The target was a bacterial flavin reductase, an enzyme that reduces flavins using NADH or NADPH. The site comprised an exposed β-strand bearing two aromatic residues, the loop leading into it, and a neighbouring hairpin.

Target sequence: MAIDEARFRQTMGYFASSVTVVTTQYNHQPYGITVSSFASLSLRPPLVLICIDTSLRTHDAIISAGCFAVNFLEKHQEHLSRRFASRDDNKFVNVSWFEGQLGLPLLENVHATIECKLHNTLPGGDHSIFVGEVAFTEVYEGSPLLYYRRGYHELKS

Starting sequence of the 82-residue minibinder: GEEEHELEYKGGKKFKIEMGMEPGKKKKLKLEDNITVELLPVKQVDSDKVEVKVTVDINGNKISMLQETIEDALENARDILN

All structures and outcomes described here were computed from modelled interfaces, and none was measured.

In the starting design, binder strand 6 paired with the target through backbone hydrogen bonds from Lys62, Ser64 and Leu66 to target Glu99, Trp97 and Asn94, respectively. Binder strands 4 and 5 reached the hairpin at target Gln25 and His28. Each candidate was made by changing the best design so far and was compared with it.

The first candidate was V45P+I63Q. Binder Val45, in a loop, had no persistent target contact, while Ile63 in strand 6 lay against target Phe98. The pair ranked far higher and was carried forward. Gln63 kept the Phe98 contact and added a hydrogen bond to target Ser96, whereas Pro45 only grazed target Tyr31. Binder Lys53 also traded its salt bridge with target Glu99 for a hydrogen bond to the backbone of target His28. Glutamine may suit this partly polar surface, and proline may stiffen the loop, but their effects were not separated.

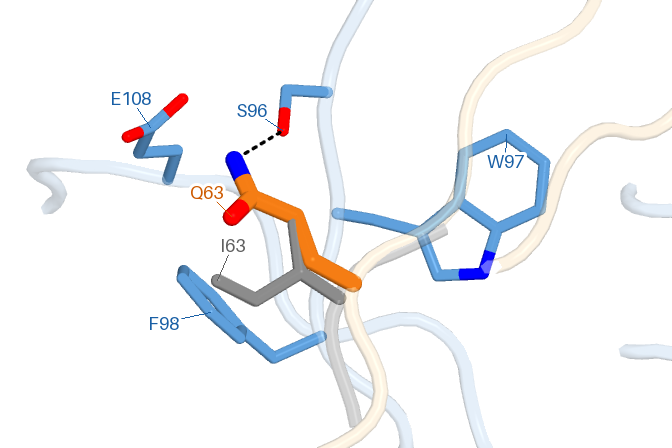
I63Q near target Ser96, Trp97, Phe98 and Glu108, with the old side chain in gray, the new one in orange and target residues in blue. Each close-up shows one of several predicted models, with close polar atoms joined by dashes; the text goes by what most predictions agree on, which may be fewer bonds.

In K43R+S64K, the original Lys43 of strand 4 had brushed target Gln29, and Ser64 had rested against its backbone partner, target Trp97. This candidate came out far behind in the prediction and was dropped. It could not be placed reliably on the target, so its contacts were unknown. A long lysine may have crowded the paired strands.

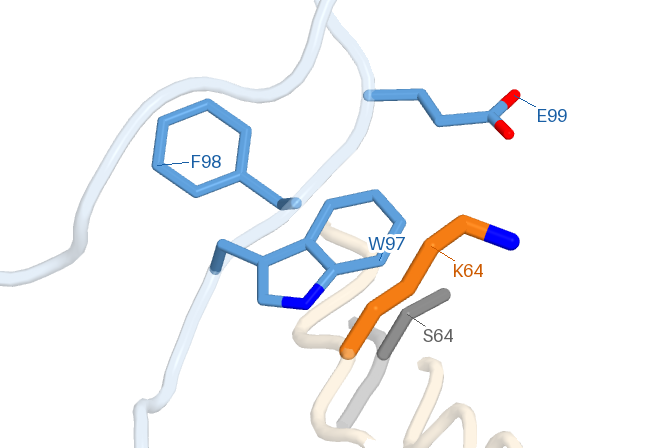
S64K beside target Trp97, Phe98 and Glu99.

K62E+Q63W altered neighbours in strand 6: Lys62, which adjoined target Glu99, and Gln63, which met target Ser96 and Phe98. Predicted binding was much weaker, and neither change was kept. No dependable binding arrangement emerged. Repulsion between the new glutamate and target Glu99, or the bulk of tryptophan, could have been responsible.

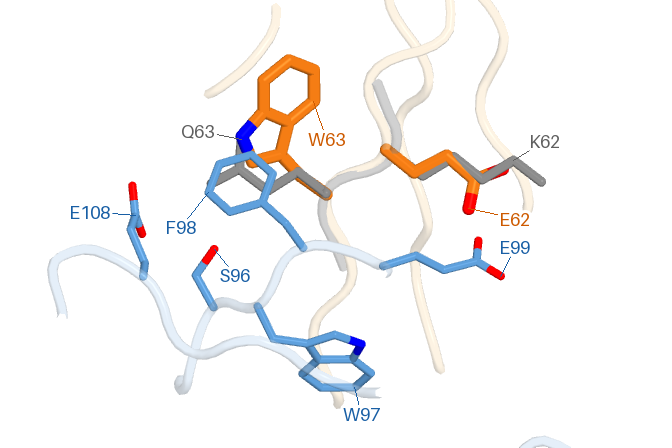
K62E+Q63W laid onto the earlier design's pose, near target Ser96, Phe98 and Glu99.

S64W+M65V replaced Ser64, beside target Trp97, and Met65, which lay along target Asn94, Val95 and Ser96. The combination was predicted to be severely damaging and was discarded. The binder's position was left uncertain. Tryptophan may have been too large, or valine too short to cover the target loop.

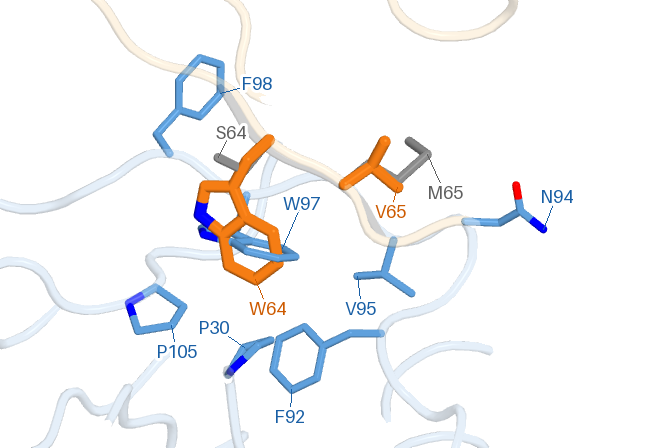
S64W+M65V superimposed on the earlier design's pose, near target Asn94, Val95, Trp97 and Phe98.

Q44D changed a binder loop residue that touched target Gln29 and hydrogen-bonded to target Arg57. It ranked lower, so Gln44 stayed. Asp44 formed a salt bridge with Arg57, but neither it nor binder Val42 maintained contact with Gln29. The new charge pair apparently did not make up for the lost packing.

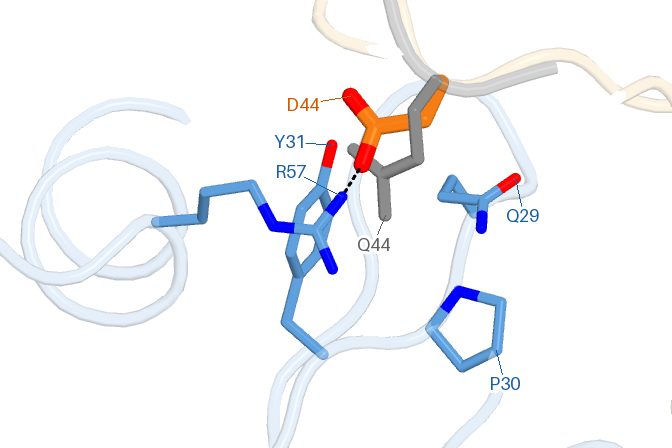
Q44D with target Gln29, Pro30, Tyr31 and Arg57.

N61R acted on strand 6, where Asn61 leaned on target Phe98. Predicted affinity increased, and the change was retained. Arg61 still met Phe98, and binder Lys53 gained packing against target His28. Arginine's long chain and flat guanidinium group may cover an aromatic ring better, although position 61 acquired no new partner.

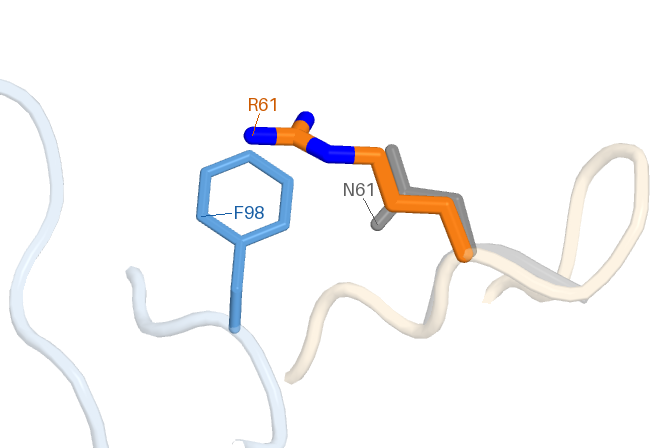
N61R next to target Phe98.

L66R replaced a strand 6 leucine nestled among target Pro30, Phe92, Val93 and Trp97. The candidate ranked far lower and was set aside. The modelled complex was too uncertain to interpret, but burying a charge among these nonpolar side chains would probably be costly.

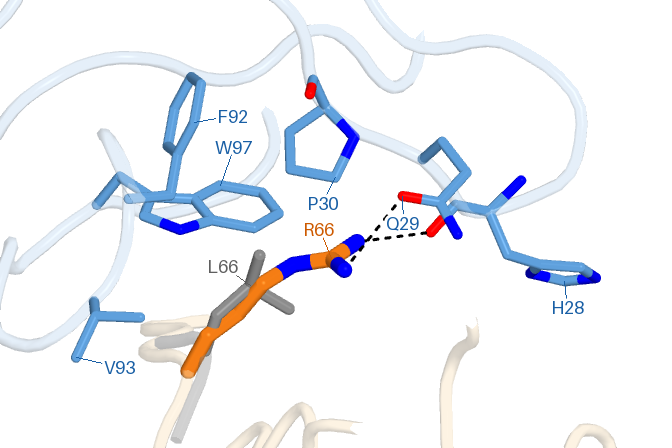
L66R among target Pro30, Phe92, Val93 and Trp97.

E51D+K53Y changed strand 5. Glu51 had touched target Val93, while Lys53 had hydrogen-bonded to target Gln25 and the His28 backbone and lain against target His28 and Trp97. Predicted affinity decreased sharply, and the pair was not kept. Asp51 made no lasting contact. Tyr53 hydrogen-bonded to target Gln25 and Glu99 but no longer to His28, and binder Val42 and Gln44 lost their packing with target Gln29. Either the shortening at 51 or the replacement of a flexible cation by a rigid ring could have mattered.

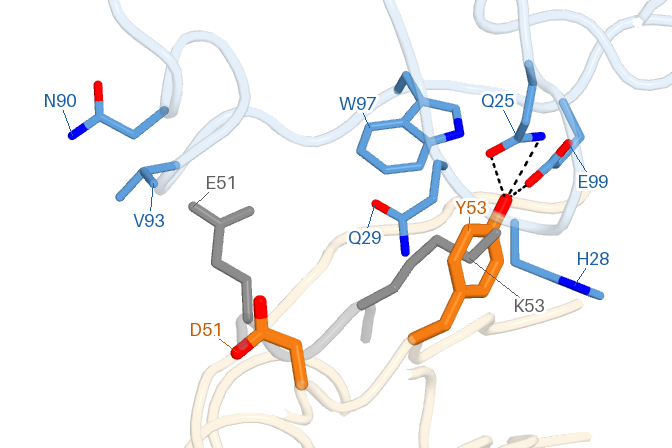
E51D+K53Y near target Gln25, His28, Val93, Trp97 and Glu99.

K53R+R61M exchanged the same lysine together with Arg61, the neighbour of target Phe98. It fell far behind the best design so far in the prediction and was dropped. Arg53 kept target Gln25 and Trp97 but lost His28, while Met61 still contacted Phe98. These modest differences did not readily explain so large a decline.

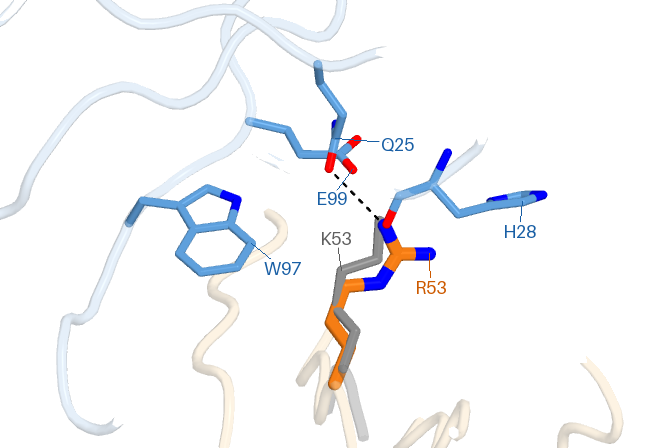
K53R with target Gln25, His28, Trp97 and Glu99.

E51L replaced the strand 5 glutamate that sat against target Val93. This candidate came out ahead in the prediction and became the best design so far. Leu51 made only glancing contact with Val93. Binder Pro45 settled against target Gln29 and Tyr31 as binder Gln44 lost contacts there, and binder Lys53 regained its salt bridge to target Glu99. The benefit may have come from these shifts, or from removing a charge beside a nonpolar residue.

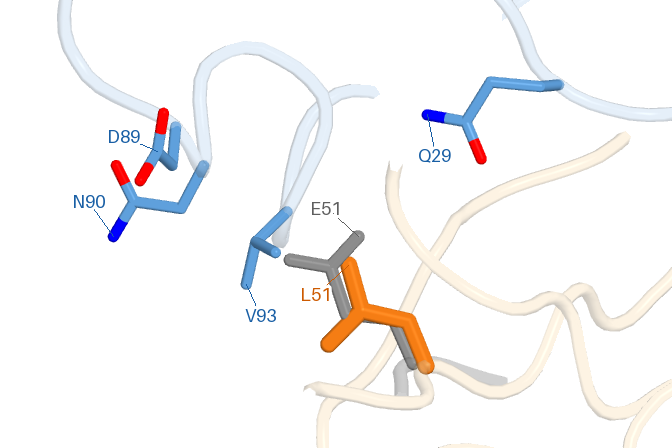
E51L near target Gln29, Asp89, Asn90 and Val93.

L40Q+S64Y involved Leu40 of strand 4, which touched target His28, and Ser64, which at this stage hydrogen-bonded to target Glu99 as well as pairing with Trp97. The candidate ranked much lower and was rejected. Gln40 lost the His28 contact, as did binder Val42. Tyr64 spread over target Trp97, Phe98 and Glu99 but lacked the hydrogen bond to Glu99. Broader coverage of the strand seemingly could not offset a looser fit at the hairpin.

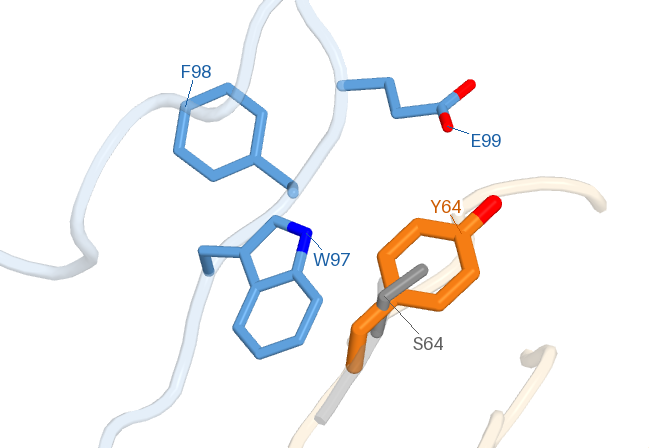
S64Y beside target Trp97, Phe98 and Glu99.

L66N returned to the leucine enclosed by target Pro30, Phe92, Val93 and Trp97. Predicted binding was weaker, and leucine was retained. Asn66 added a backbone hydrogen bond with Phe92 but no longer reached Pro30. A small polar amide probably filled this hydrophobic patch less well.

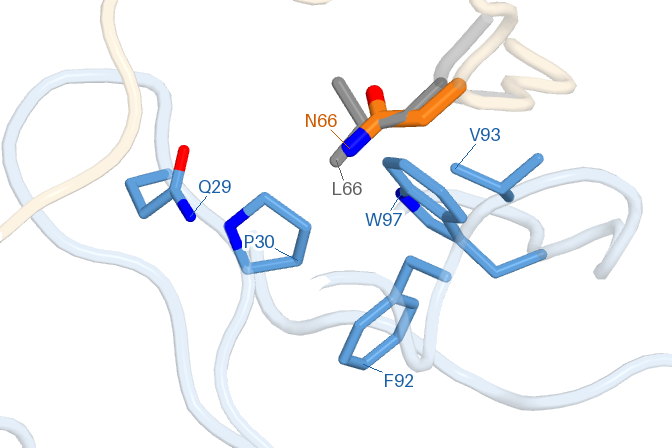
L66N among target Pro30, Phe92, Val93 and Trp97.

L66K put lysine in place of that leucine, against the same nonpolar cluster. The change was predicted to be highly damaging and was not adopted. Lys66 hydrogen-bonded to target Gln29 but lost target Val93, and binder Lys53 and Ser64 lost their polar links to target Glu99. Together with the arginine result, this suggested that a long, positively charged side chain suited the patch even less than a neutral amide.

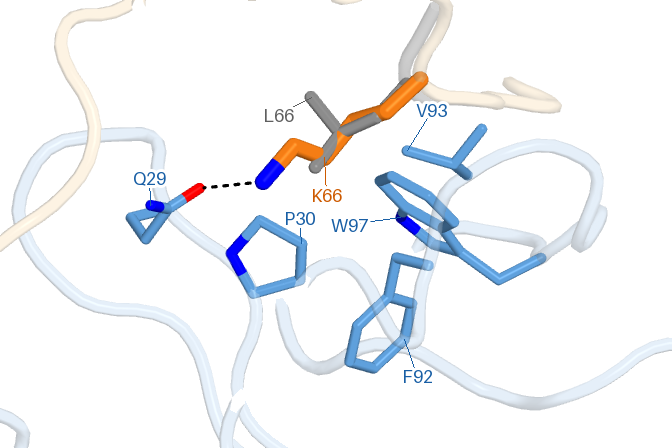
L66K with target Gln29, Pro30, Phe92, Val93 and Trp97.

K53Q changed only Lys53, which then hydrogen-bonded to target Gln25, lay across target Trp97 and formed a salt bridge with target Glu99. Predicted affinity decreased greatly, so lysine stayed. Gln53 preserved just the Trp97 contact. Since the candidates carrying tyrosine or arginine here had also fared poorly, lysine's particular combination of reach, slenderness and charge probably mattered.

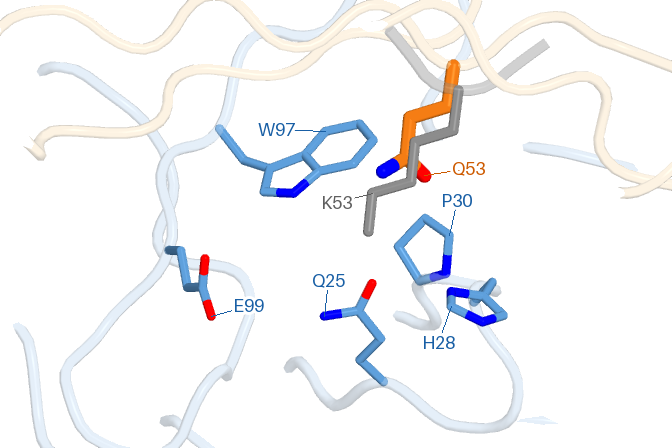
K53Q near target Gln25, His28, Trp97 and Glu99.

Q63V+S64Y replaced Gln63, which engaged target Ser96 and Phe98, and Ser64, which engaged target Trp97 and Glu99. The pair ranked far lower and was discarded. Val63 made only faint contacts and lacked the Ser96 hydrogen bond. Tyr64 again covered the target strand while binder Leu40 and Val42 lost target His28. The recurrence hinted that a bulky residue at 64 shifted the binder off the hairpin, although S64Y was never tested alone.

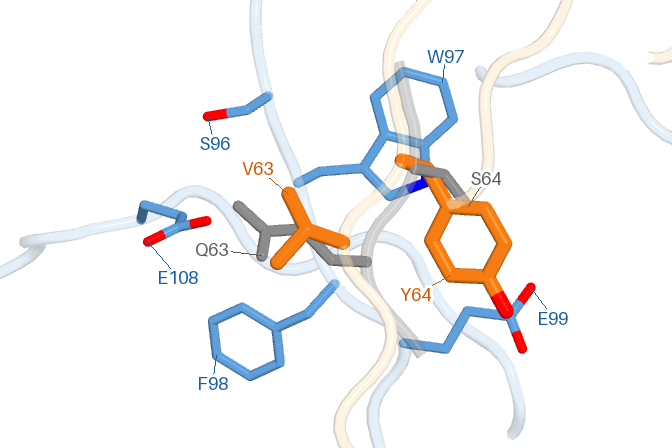
Q63V+S64Y alongside target Ser96, Trp97, Phe98, Glu99 and Glu108.

V42L+Q67S changed Val42 in strand 4, which contacted target His28 and Gln29, and Gln67 in strand 6, which hydrogen-bonded to target Asn94. Predicted binding was stronger, and both changes were kept. Leu42 rested on His28 alone. Ser67 scarcely reached Asn94, which instead hydrogen-bonded to Asn76 in the binder's helix. Leucine may have fitted the histidine better, or serine may have made room for Asn76.

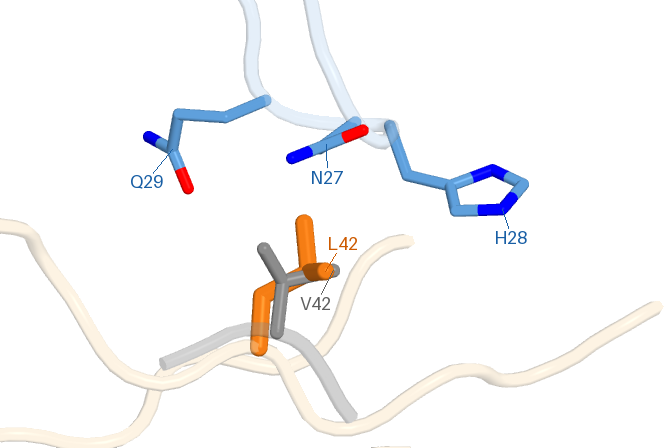
V42L near target Asn27, His28 and Gln29.

The best design overall carried V42L+V45P+E51L+N61R+I63Q+Q67S. It ranked far higher than the start, and its interface was predicted with confidence.

Final sequence: GEEEHELEYKGGKKFKIEMGMEPGKKKKLKLEDNITVELLPLKQPDSDKVLVKVTVDINGRKQSMLSETIEDALENARDILN

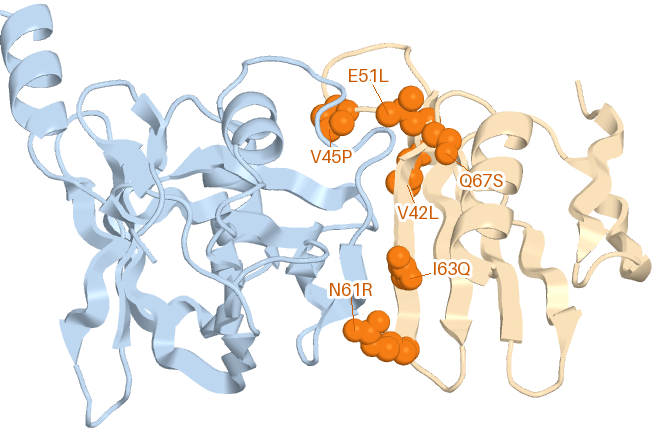
The whole final complex, with the target in pale blue, the binder in pale orange and side chains that differ from the start as orange spheres.

Against this target, the predictions favored a binder strand whose backbone paired with target Asn94, Trp97 and Glu99. Single changes gave the clearest support to two binder side chains: a hydrophobic leucine at 66, against target Pro30, Phe92, Val93 and Trp97, and a lysine at 53, lying over Trp97 and bonding to target Gln25. Arginine was preferred to asparagine at 61, beside target Phe98, and leucine to glutamate at 51, beside target Val93.

Paired changes pointed less firmly to lysine at binder position 62, a glutamine at 63 bonding to target Ser96, a small serine at 64 and a long methionine at 65. They also supported nonpolar residues at 40, 42 and 45 along the target hairpin. The predictions disfavored polar or charged residues at 66, replacement of Lys53, aspartate at 44 and every combination with a bulky residue at 64. An added hydrogen bond or salt bridge did not ensure a higher rank when existing packing was lost with it.